Mutating a minibinder against a Hymenobacter HEPN domain-containing protein

The site on this HEPN domain-containing protein from Hymenobacter poses a mixed chemical problem. Its helices expose leucines and valines next to acidic and polar groups, so a binder has to cover a greasy surface without stranding nearby charges away from water or a partner.

Target sequence: MPRNKAGYCMLPKTPEQKRVAMSMLTADRDMEAAETLLQASPHLYENIGFHCQQATEKYLKAVLVASSLPTPFIHDLTKLLLPLVQANLIQFSHQDLVEAAILNEFGVELRYETDDDPSYTSADLLTMATRFQTKLRPLAQAFLI

Starting minibinder, 63 residues: MKKISELDFPANKGEPDRQVAEILKLVPILLVMNGFSPDTKPEFVYEFDDENNRLRVTLYVEP

Co-folded model of the target and the binder:
Amino acid sequence: MPRNKAGYCMLPKTPEQKRVAMSMLTADRDMEAAETLLQASPHLYENIGFHCQQATEKYLKAVLVASSLPTPFIHDLTKLLLPLVQANLIQFSHQDLVEAAILNEFGVELRYETDDDPSYTSADLLTMATRFQTKLRPLAQAFLI
Amino acid sequence: MKKISELDFPANKGEPDRQVAEILKLVPILLVMNGFSPDTKPEFVYEFDDENNRLRVTLYVEP
């Protein structure tokens, strides 16, 4: 759909558009939190992972709402991915699935016990979330325009 | 049996059972991506590679 005249983007947003905008805004803030923590305090592995998981969850929920798909109130990234795969709206690679399972480990509860030898770094977690952001955010953004 | 997916993870030596539980959540997605019902009962095989600290996971379906 072509871009409206300059004034059209100022039209009142629907309840669904307001929900998508909120989810994108808070996902963007989680990405910023993860980026800031990585730059200043990379040792805060669990906190960085939490924000990465939260950002991915919120981008997935934004796309689900924008696509008129059921958007359950859950933190499990795999349950959010399944309806998108079933609807064939987005192509997810095996790498995307592996990274979703990794990010899922940071979801519902904070871990107070550290993994003394994690197989991936705080920077790796942010890279995973960024891949999901790159794939998902434009679809949610298109719904708002 | 037909091999339909093979995934490779960095191994979580600290919490391997938790890692496996998270990986099992991918099964319905992998089934759908390969044209099967998400309720299909697959065989799911784990192979730990100590040398490279990797966990290889293979999904099989009987057609």

At the start, the binder's first helix lies across target T78, L81, L82, V85 and L97. Its first strand and the following loop run past target H94, V98, S119 and Y120. Every structure and effect reported here comes from computational prediction, not measurement. Each design mutates the parent sequence, meaning the best binder so far, and is compared with it.

1. E6D+D8N alters two acidic residues on the first strand, where E6 grazes target H94 and D8 grazes target V98. Predicted binding comes out level with the parent sequence, which stays in place. D6 has no stable contact and N8 still only brushes target V98, so both positions appear peripheral.

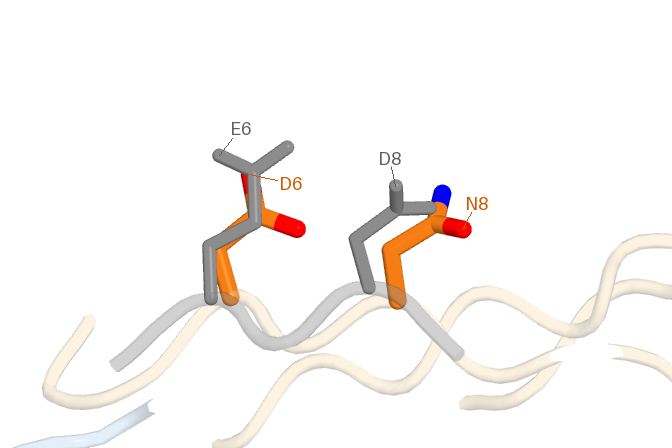
E6D+D8N, with old side chains gray and new ones orange; target residues, blue in the close-ups, are too distant to appear here. Throughout, dashed lines are the polar contacts of just the one model drawn; a bond that most other predictions lack is treated as absent in the text.

2. P10K+A11S changes the end of that strand and the start of the loop. P10 rests against target I102, S119 and Y120, and the A11 backbone hydrogen-bonds to target S119. With these mutations, modelled affinity climbs, and the design becomes the parent sequence. K10 keeps contact with target S119 and Y120, adding a backbone hydrogen bond to Y120 and a salt bridge to target D124. S11 only skims target S119, which now bonds to the binder's N12 backbone. Lysine plausibly suits this acidic edge, but neither mutation is tested alone.

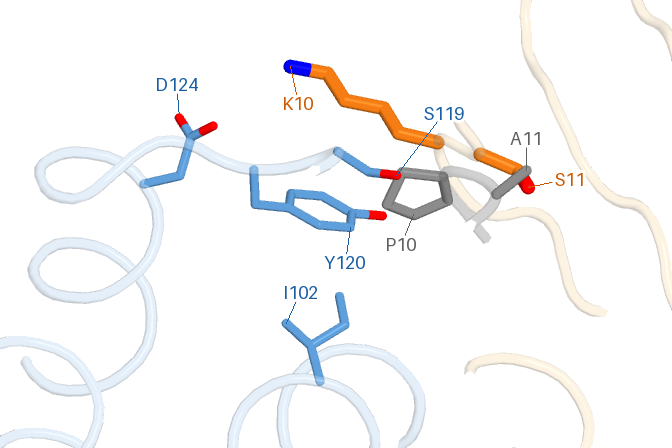
P10K+A11S beside target I102, S119, Y120 and D124.

3. R18K replaces a first-helix arginine that sits near the like charge of target R111. In terms of binding, the variant is predicted to be on par with the parent sequence and is not kept. K18 lightly touches target E105, apparently too loosely to matter.

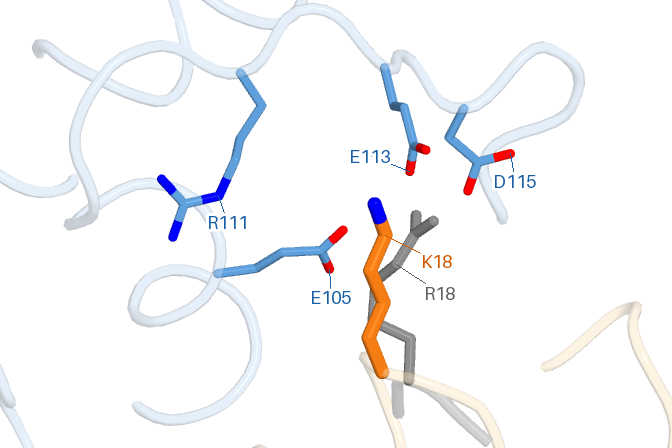
R18K with target E105, R111, E113 and D115.

4. N12L+R18K pairs the same lysine with a loop mutation. N12 hydrogen-bonds to the backbone of target D117 and, through its own backbone, to target S119. The model suggests that the pair severely hinders recognition of the target, and it is dropped. L12 makes only glancing contacts, while binder K10 loses its salt bridge and binder E22 its packing against target A101 and N104. Since R18K alone is neutral, losing the polar asparagine is the likely cause.

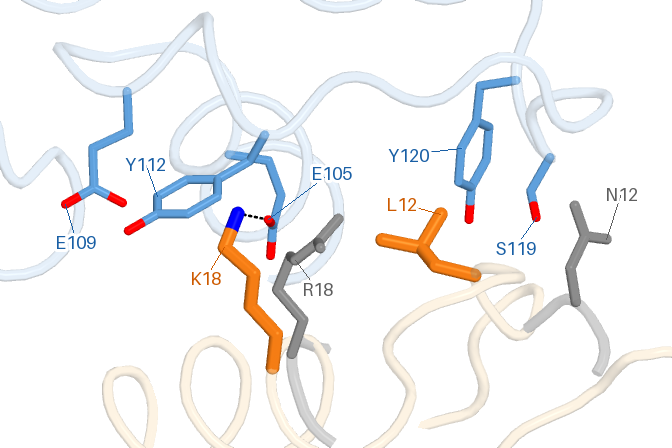
N12L+R18K, with the old binder overlaid on the new pose, near target E105, Y112, S119 and Y120.

5. K25M+L26F changes helix neighbours that lie against target T78 (K25) and target L97 and A101 (L26). The computed result for binding is a large loss, so the parent sequence stands. M25 merely brushes target D76, T78 and N104, and F26 meets target T78, A100 and A101, leaving L97. The ring may be too bulky, or the positive charge near target D76 may be missed.

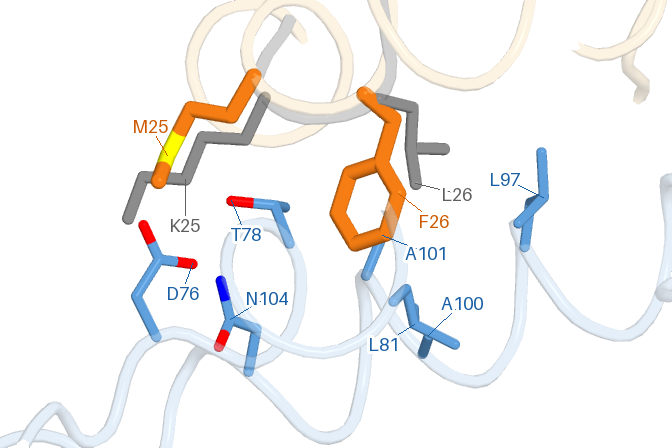
K25M+L26F among target D76, T78, L97, A100, A101 and N104.

6. L7H+P28Y replaces a strand leucine that covers target H94 and V98 and a helix proline that meets target L82. Here predicted affinity falls sharply, and the pair is discarded. The model cannot place the binder reliably, so there are no new contacts to interpret.

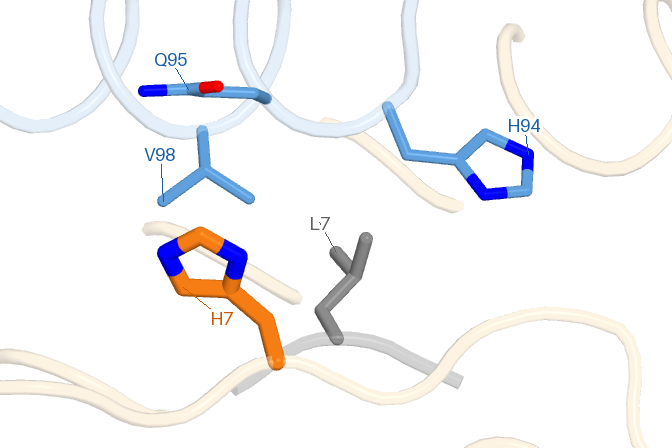
L7H near target H94, Q95 and V98.

7. F9Y+K10V alters F9, which leans on target V98, and K10, which engages target S119, Y120 and D124. The resulting binder is expected to be inferior to the parent sequence and is set aside. Both new residues keep the packing, but valine makes neither the salt bridge nor the backbone bond to target Y120. Those losses could explain the decline, though the added tyrosine hydroxyl may contribute.

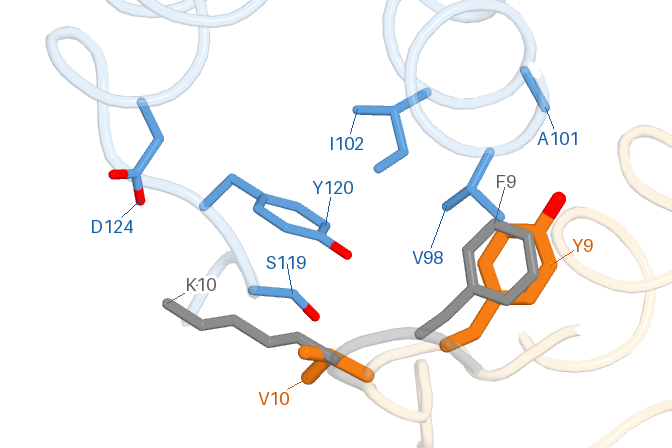
F9Y+K10V with target V98, S119, Y120 and D124.

8. E6D, now alone, shortens the acid that skims target H94. Modelling suggests no effect on recognition, and the parent sequence is retained. D6 makes the same faint contact, consistent with a rim position where length matters little.

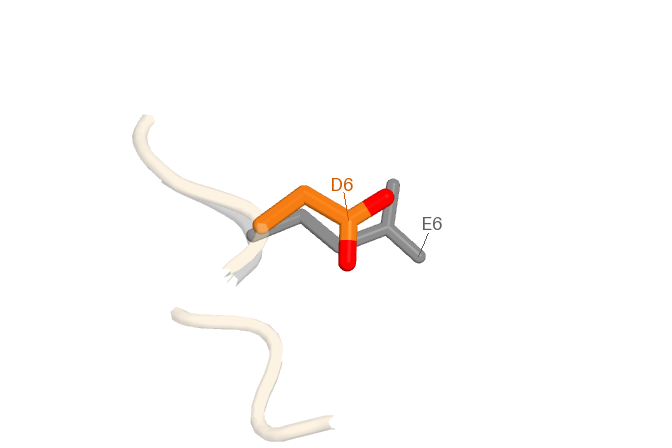
E6D, with no target residue near enough to draw.

9. F9T+R18N removes the ring lying on target V98 and the positive charge near target R111. For binding, the prediction is parity with the parent sequence, so neither mutation carries forward. T9 still touches target V98 and hydrogen-bonds to target Y120, while N18 bonds to target E105. These gains may be offset by binder K10 losing its salt bridge and its backbone bond to target Y120.

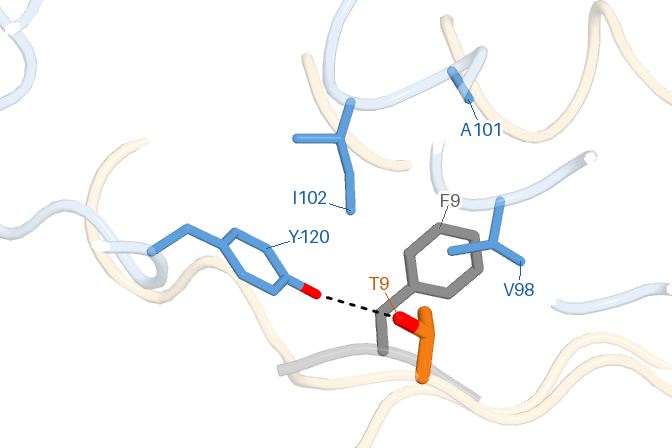
F9T beside target V98, A101, I102 and Y120.

10. S5E+I29M mutates a strand serine that grazes target H94 and a helix isoleucine nestled among target T78, L81, L82, V85 and L97. With both made, computed affinity drops, and the design is not kept. E5 gains packing and a hydrogen bond with target H94, but M29 reaches only target L82 and L97. Branched isoleucine probably fills this hollow better, although the mutations are not separated.

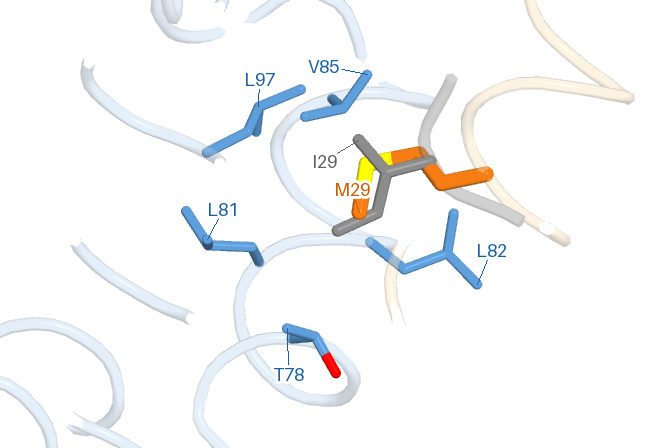
I29M among target T78, L81, L82, V85 and L97.

11. L7I+F9Y changes two strand residues that share target V98, with L7 also covering target H94. Predicted binding is weaker than that of the parent sequence, which remains. Y9 holds on to target V98, whereas I7 scarcely reaches it and loses H94. Branching nearer the backbone may cost position 7 its reach, but F9Y is also present in design 7 and could share the blame.

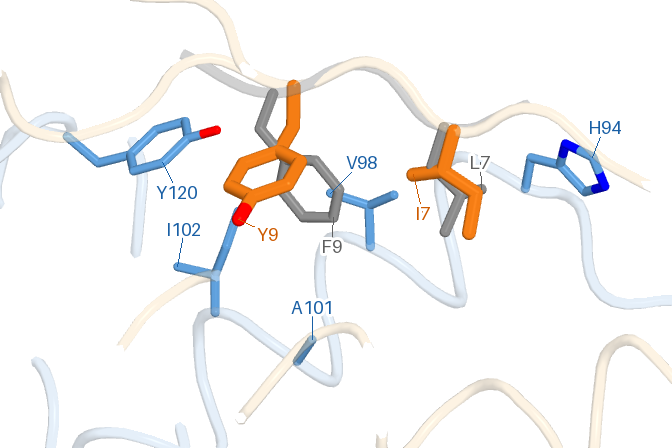
L7I+F9Y with target H94, V98, A101, I102 and Y120.

12. P28V exchanges the helix proline that sits against target L82. The model indicates that this greatly impairs recognition, and proline stays. V28 still meets target L82, so the contacts do not explain the loss. Proline may set a local backbone shape that positions the helix.

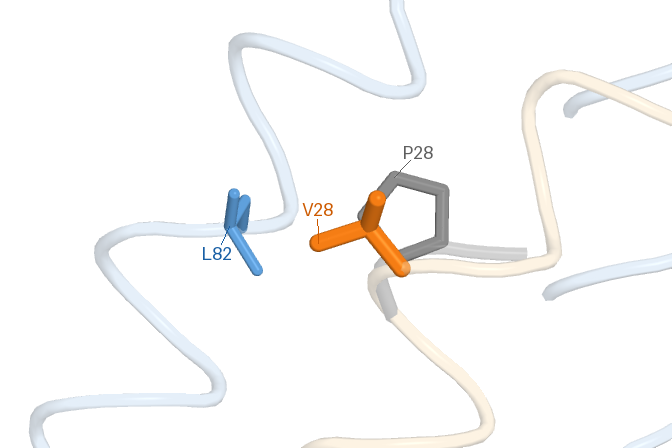
P28V next to target L82.

13. L7M puts an unbranched chain in place of the leucine spanning target H94 and V98. Computed binding shows a loss relative to the parent sequence, and the mutation is dropped. M7 retains target V98 but, like I7, gives up H94. Leucine's shape seems better suited to touching both.

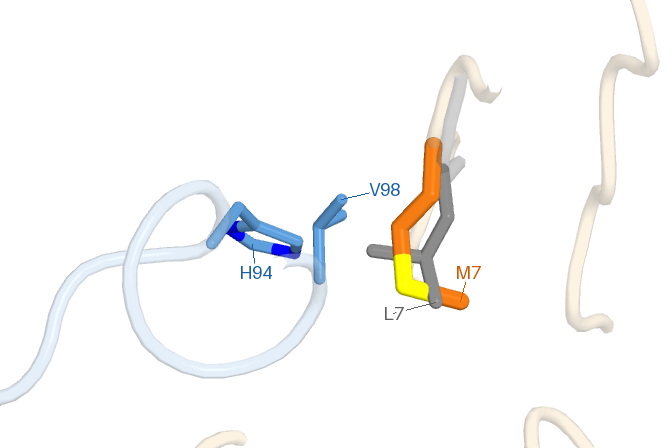
L7M beside target H94 and V98.

14. S5A removes the hydroxyl from the serine at the fringe of target H94. Predicted affinity rises, making this the new parent sequence. A5 remains a marginal contact, while binder N12 gains packing against target D117 and binder L26 against target V98. The benefit is probably indirect, perhaps a small change in how the binder sits.

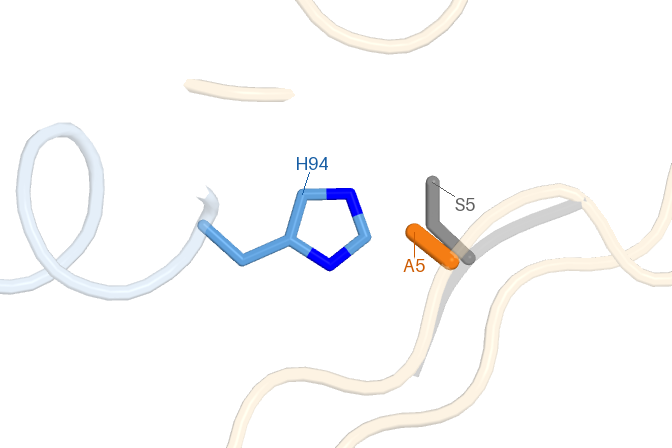
S5A near target H94.

15. N12T replaces the loop asparagine, which now hydrogen-bonds with target D117, P118 and S119. The variant is expected to bind less well than the parent sequence and is rejected. T12 keeps only a faint touch on target S119. Together with N12L, this suggests that the amide's reach and bonding pattern matter, and that polarity alone is insufficient.

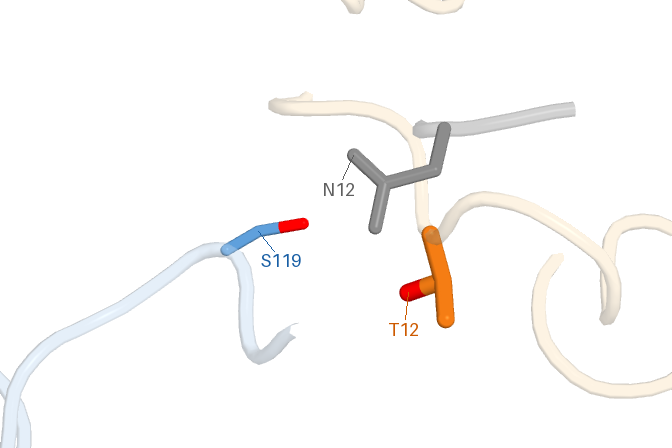
N12T near target S119, with the old binder overlaid on the new pose.

16. F9M+L26V changes the strand ring on target V98 and the helix leucine on target L97, V98 and A101. The model suggests that the pair enhances recognition, and both enter the parent sequence. M9 keeps target V98 and V26 touches only target L97. New hydrogen bonds join binder K10 and S11 to target S119, and the binder's K25 backbone to target T78, although binder N12 lets go of target D117. Slimmer side chains may let the backbone settle closer, but neither mutation can be credited alone.

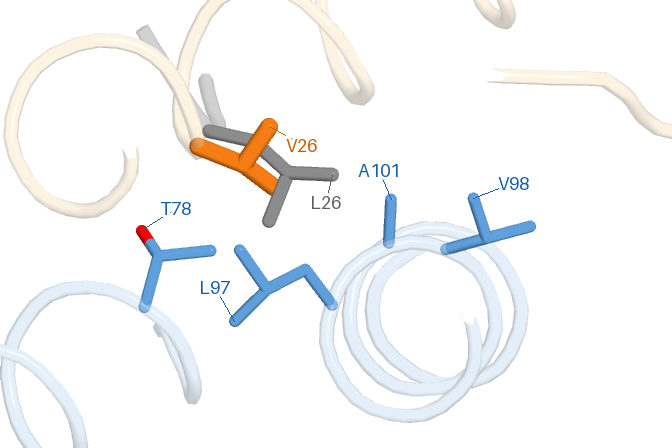
L26V among target T78, L97, V98 and A101.

17. V20K+L24R puts positive charges at two helix positions with no lasting target contact. Predicted binding matches the parent sequence, which is kept. Neither new side chain engages the target, so the charges presumably lie too far from its acids to help.

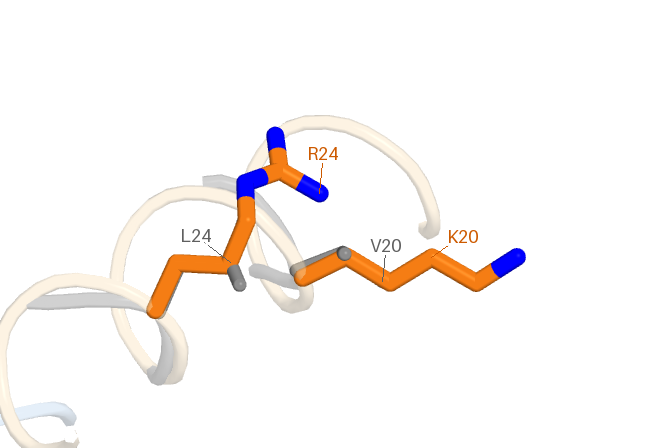
V20K+L24R, with no target residue close enough to show.

18. N12F+I23L alters N12, by now only brushing target E105, D115 and S119, and helix residue I23, which rests on target V98. Modelled affinity declines, and the pair is not adopted. L23 keeps that contact and F12 lies against target E105 and Y120. However, binder E22 loses its hydrogen bond to target N104 and sits near the like charge of target E105, and binder K25 loses its bond to target T78. The ring may gain its packing at the expense of these polar contacts, though I23L could contribute.

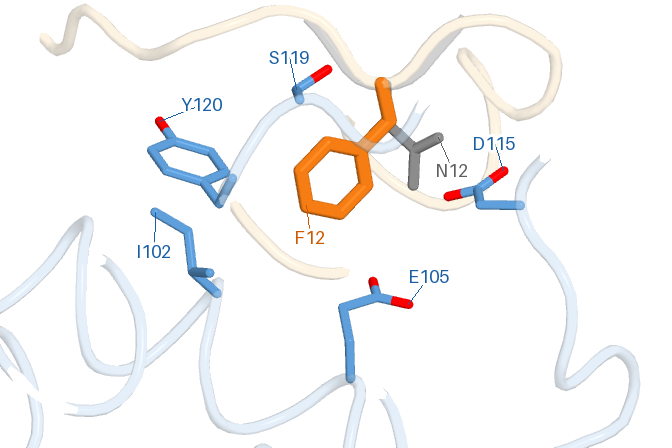
N12F with target I102, E105, D115, S119 and Y120.

19. E47R reverses a charge on the second strand, at a position that does not engage the target. The variant is predicted to bind on par with the parent sequence and is not carried forward. R47 also finds no partner, which probably explains the indifference.

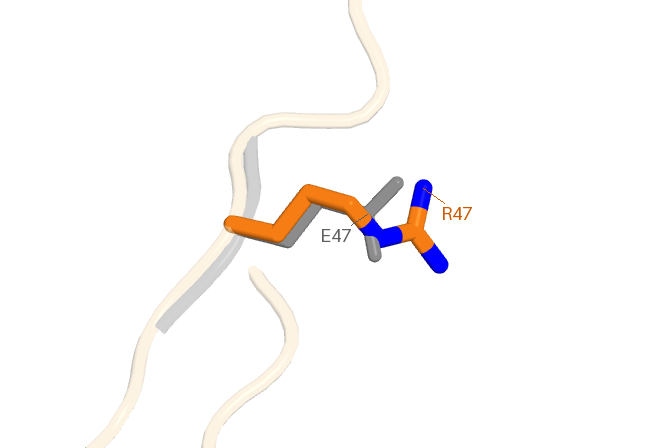
E47R, with no target residue within drawing range.

The best binder overall is design 16, which carries S5A+F9M+P10K+A11S+L26V. It is predicted to bind far better than the starting sequence, and its interface is modelled with confidence.

Final sequence: MKKIAELDMKSNKGEPDRQVAEILKVVPILLVMNGFSPDTKPEFVYEFDDENNRLRVTLYVEP

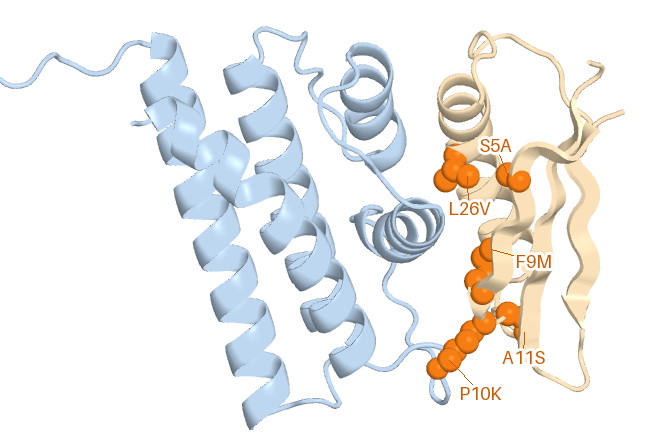
The final complex, with the target pale blue, the binder pale orange and side chains that differ from the start as orange spheres.

The predictions favor a binder helix with closely fitted aliphatic side chains. I29 covers target T78, L81, L82, V85 and L97, supported by binder I23, V26, L30 and V32, and proline is strongly preferred to valine at 28. Binder E22 and K25 border this patch with hydrogen bonds to target N104 and T78. On the strand, the predictions favor leucine at 7 to span target H94 and V98, and alanine over serine at 5. Position 9 reaches target V98 with various side chains, and methionine is favored there in combination with V26.

At the polar edge, the favored arrangement is binder K10 and S11 hydrogen-bonding to the target's S119 and Y120 segment, with asparagine kept at 12. The salt bridge to target D124 is absent from the final model, so it appears dispensable. The predictions argue against the replacements tried at binder L7, N12 and P28 and, less certainly because they occur only in pairs, against F9Y, K10V, I29M and K25M+L26F. Adding positive charge away from the interface brings no predicted gain.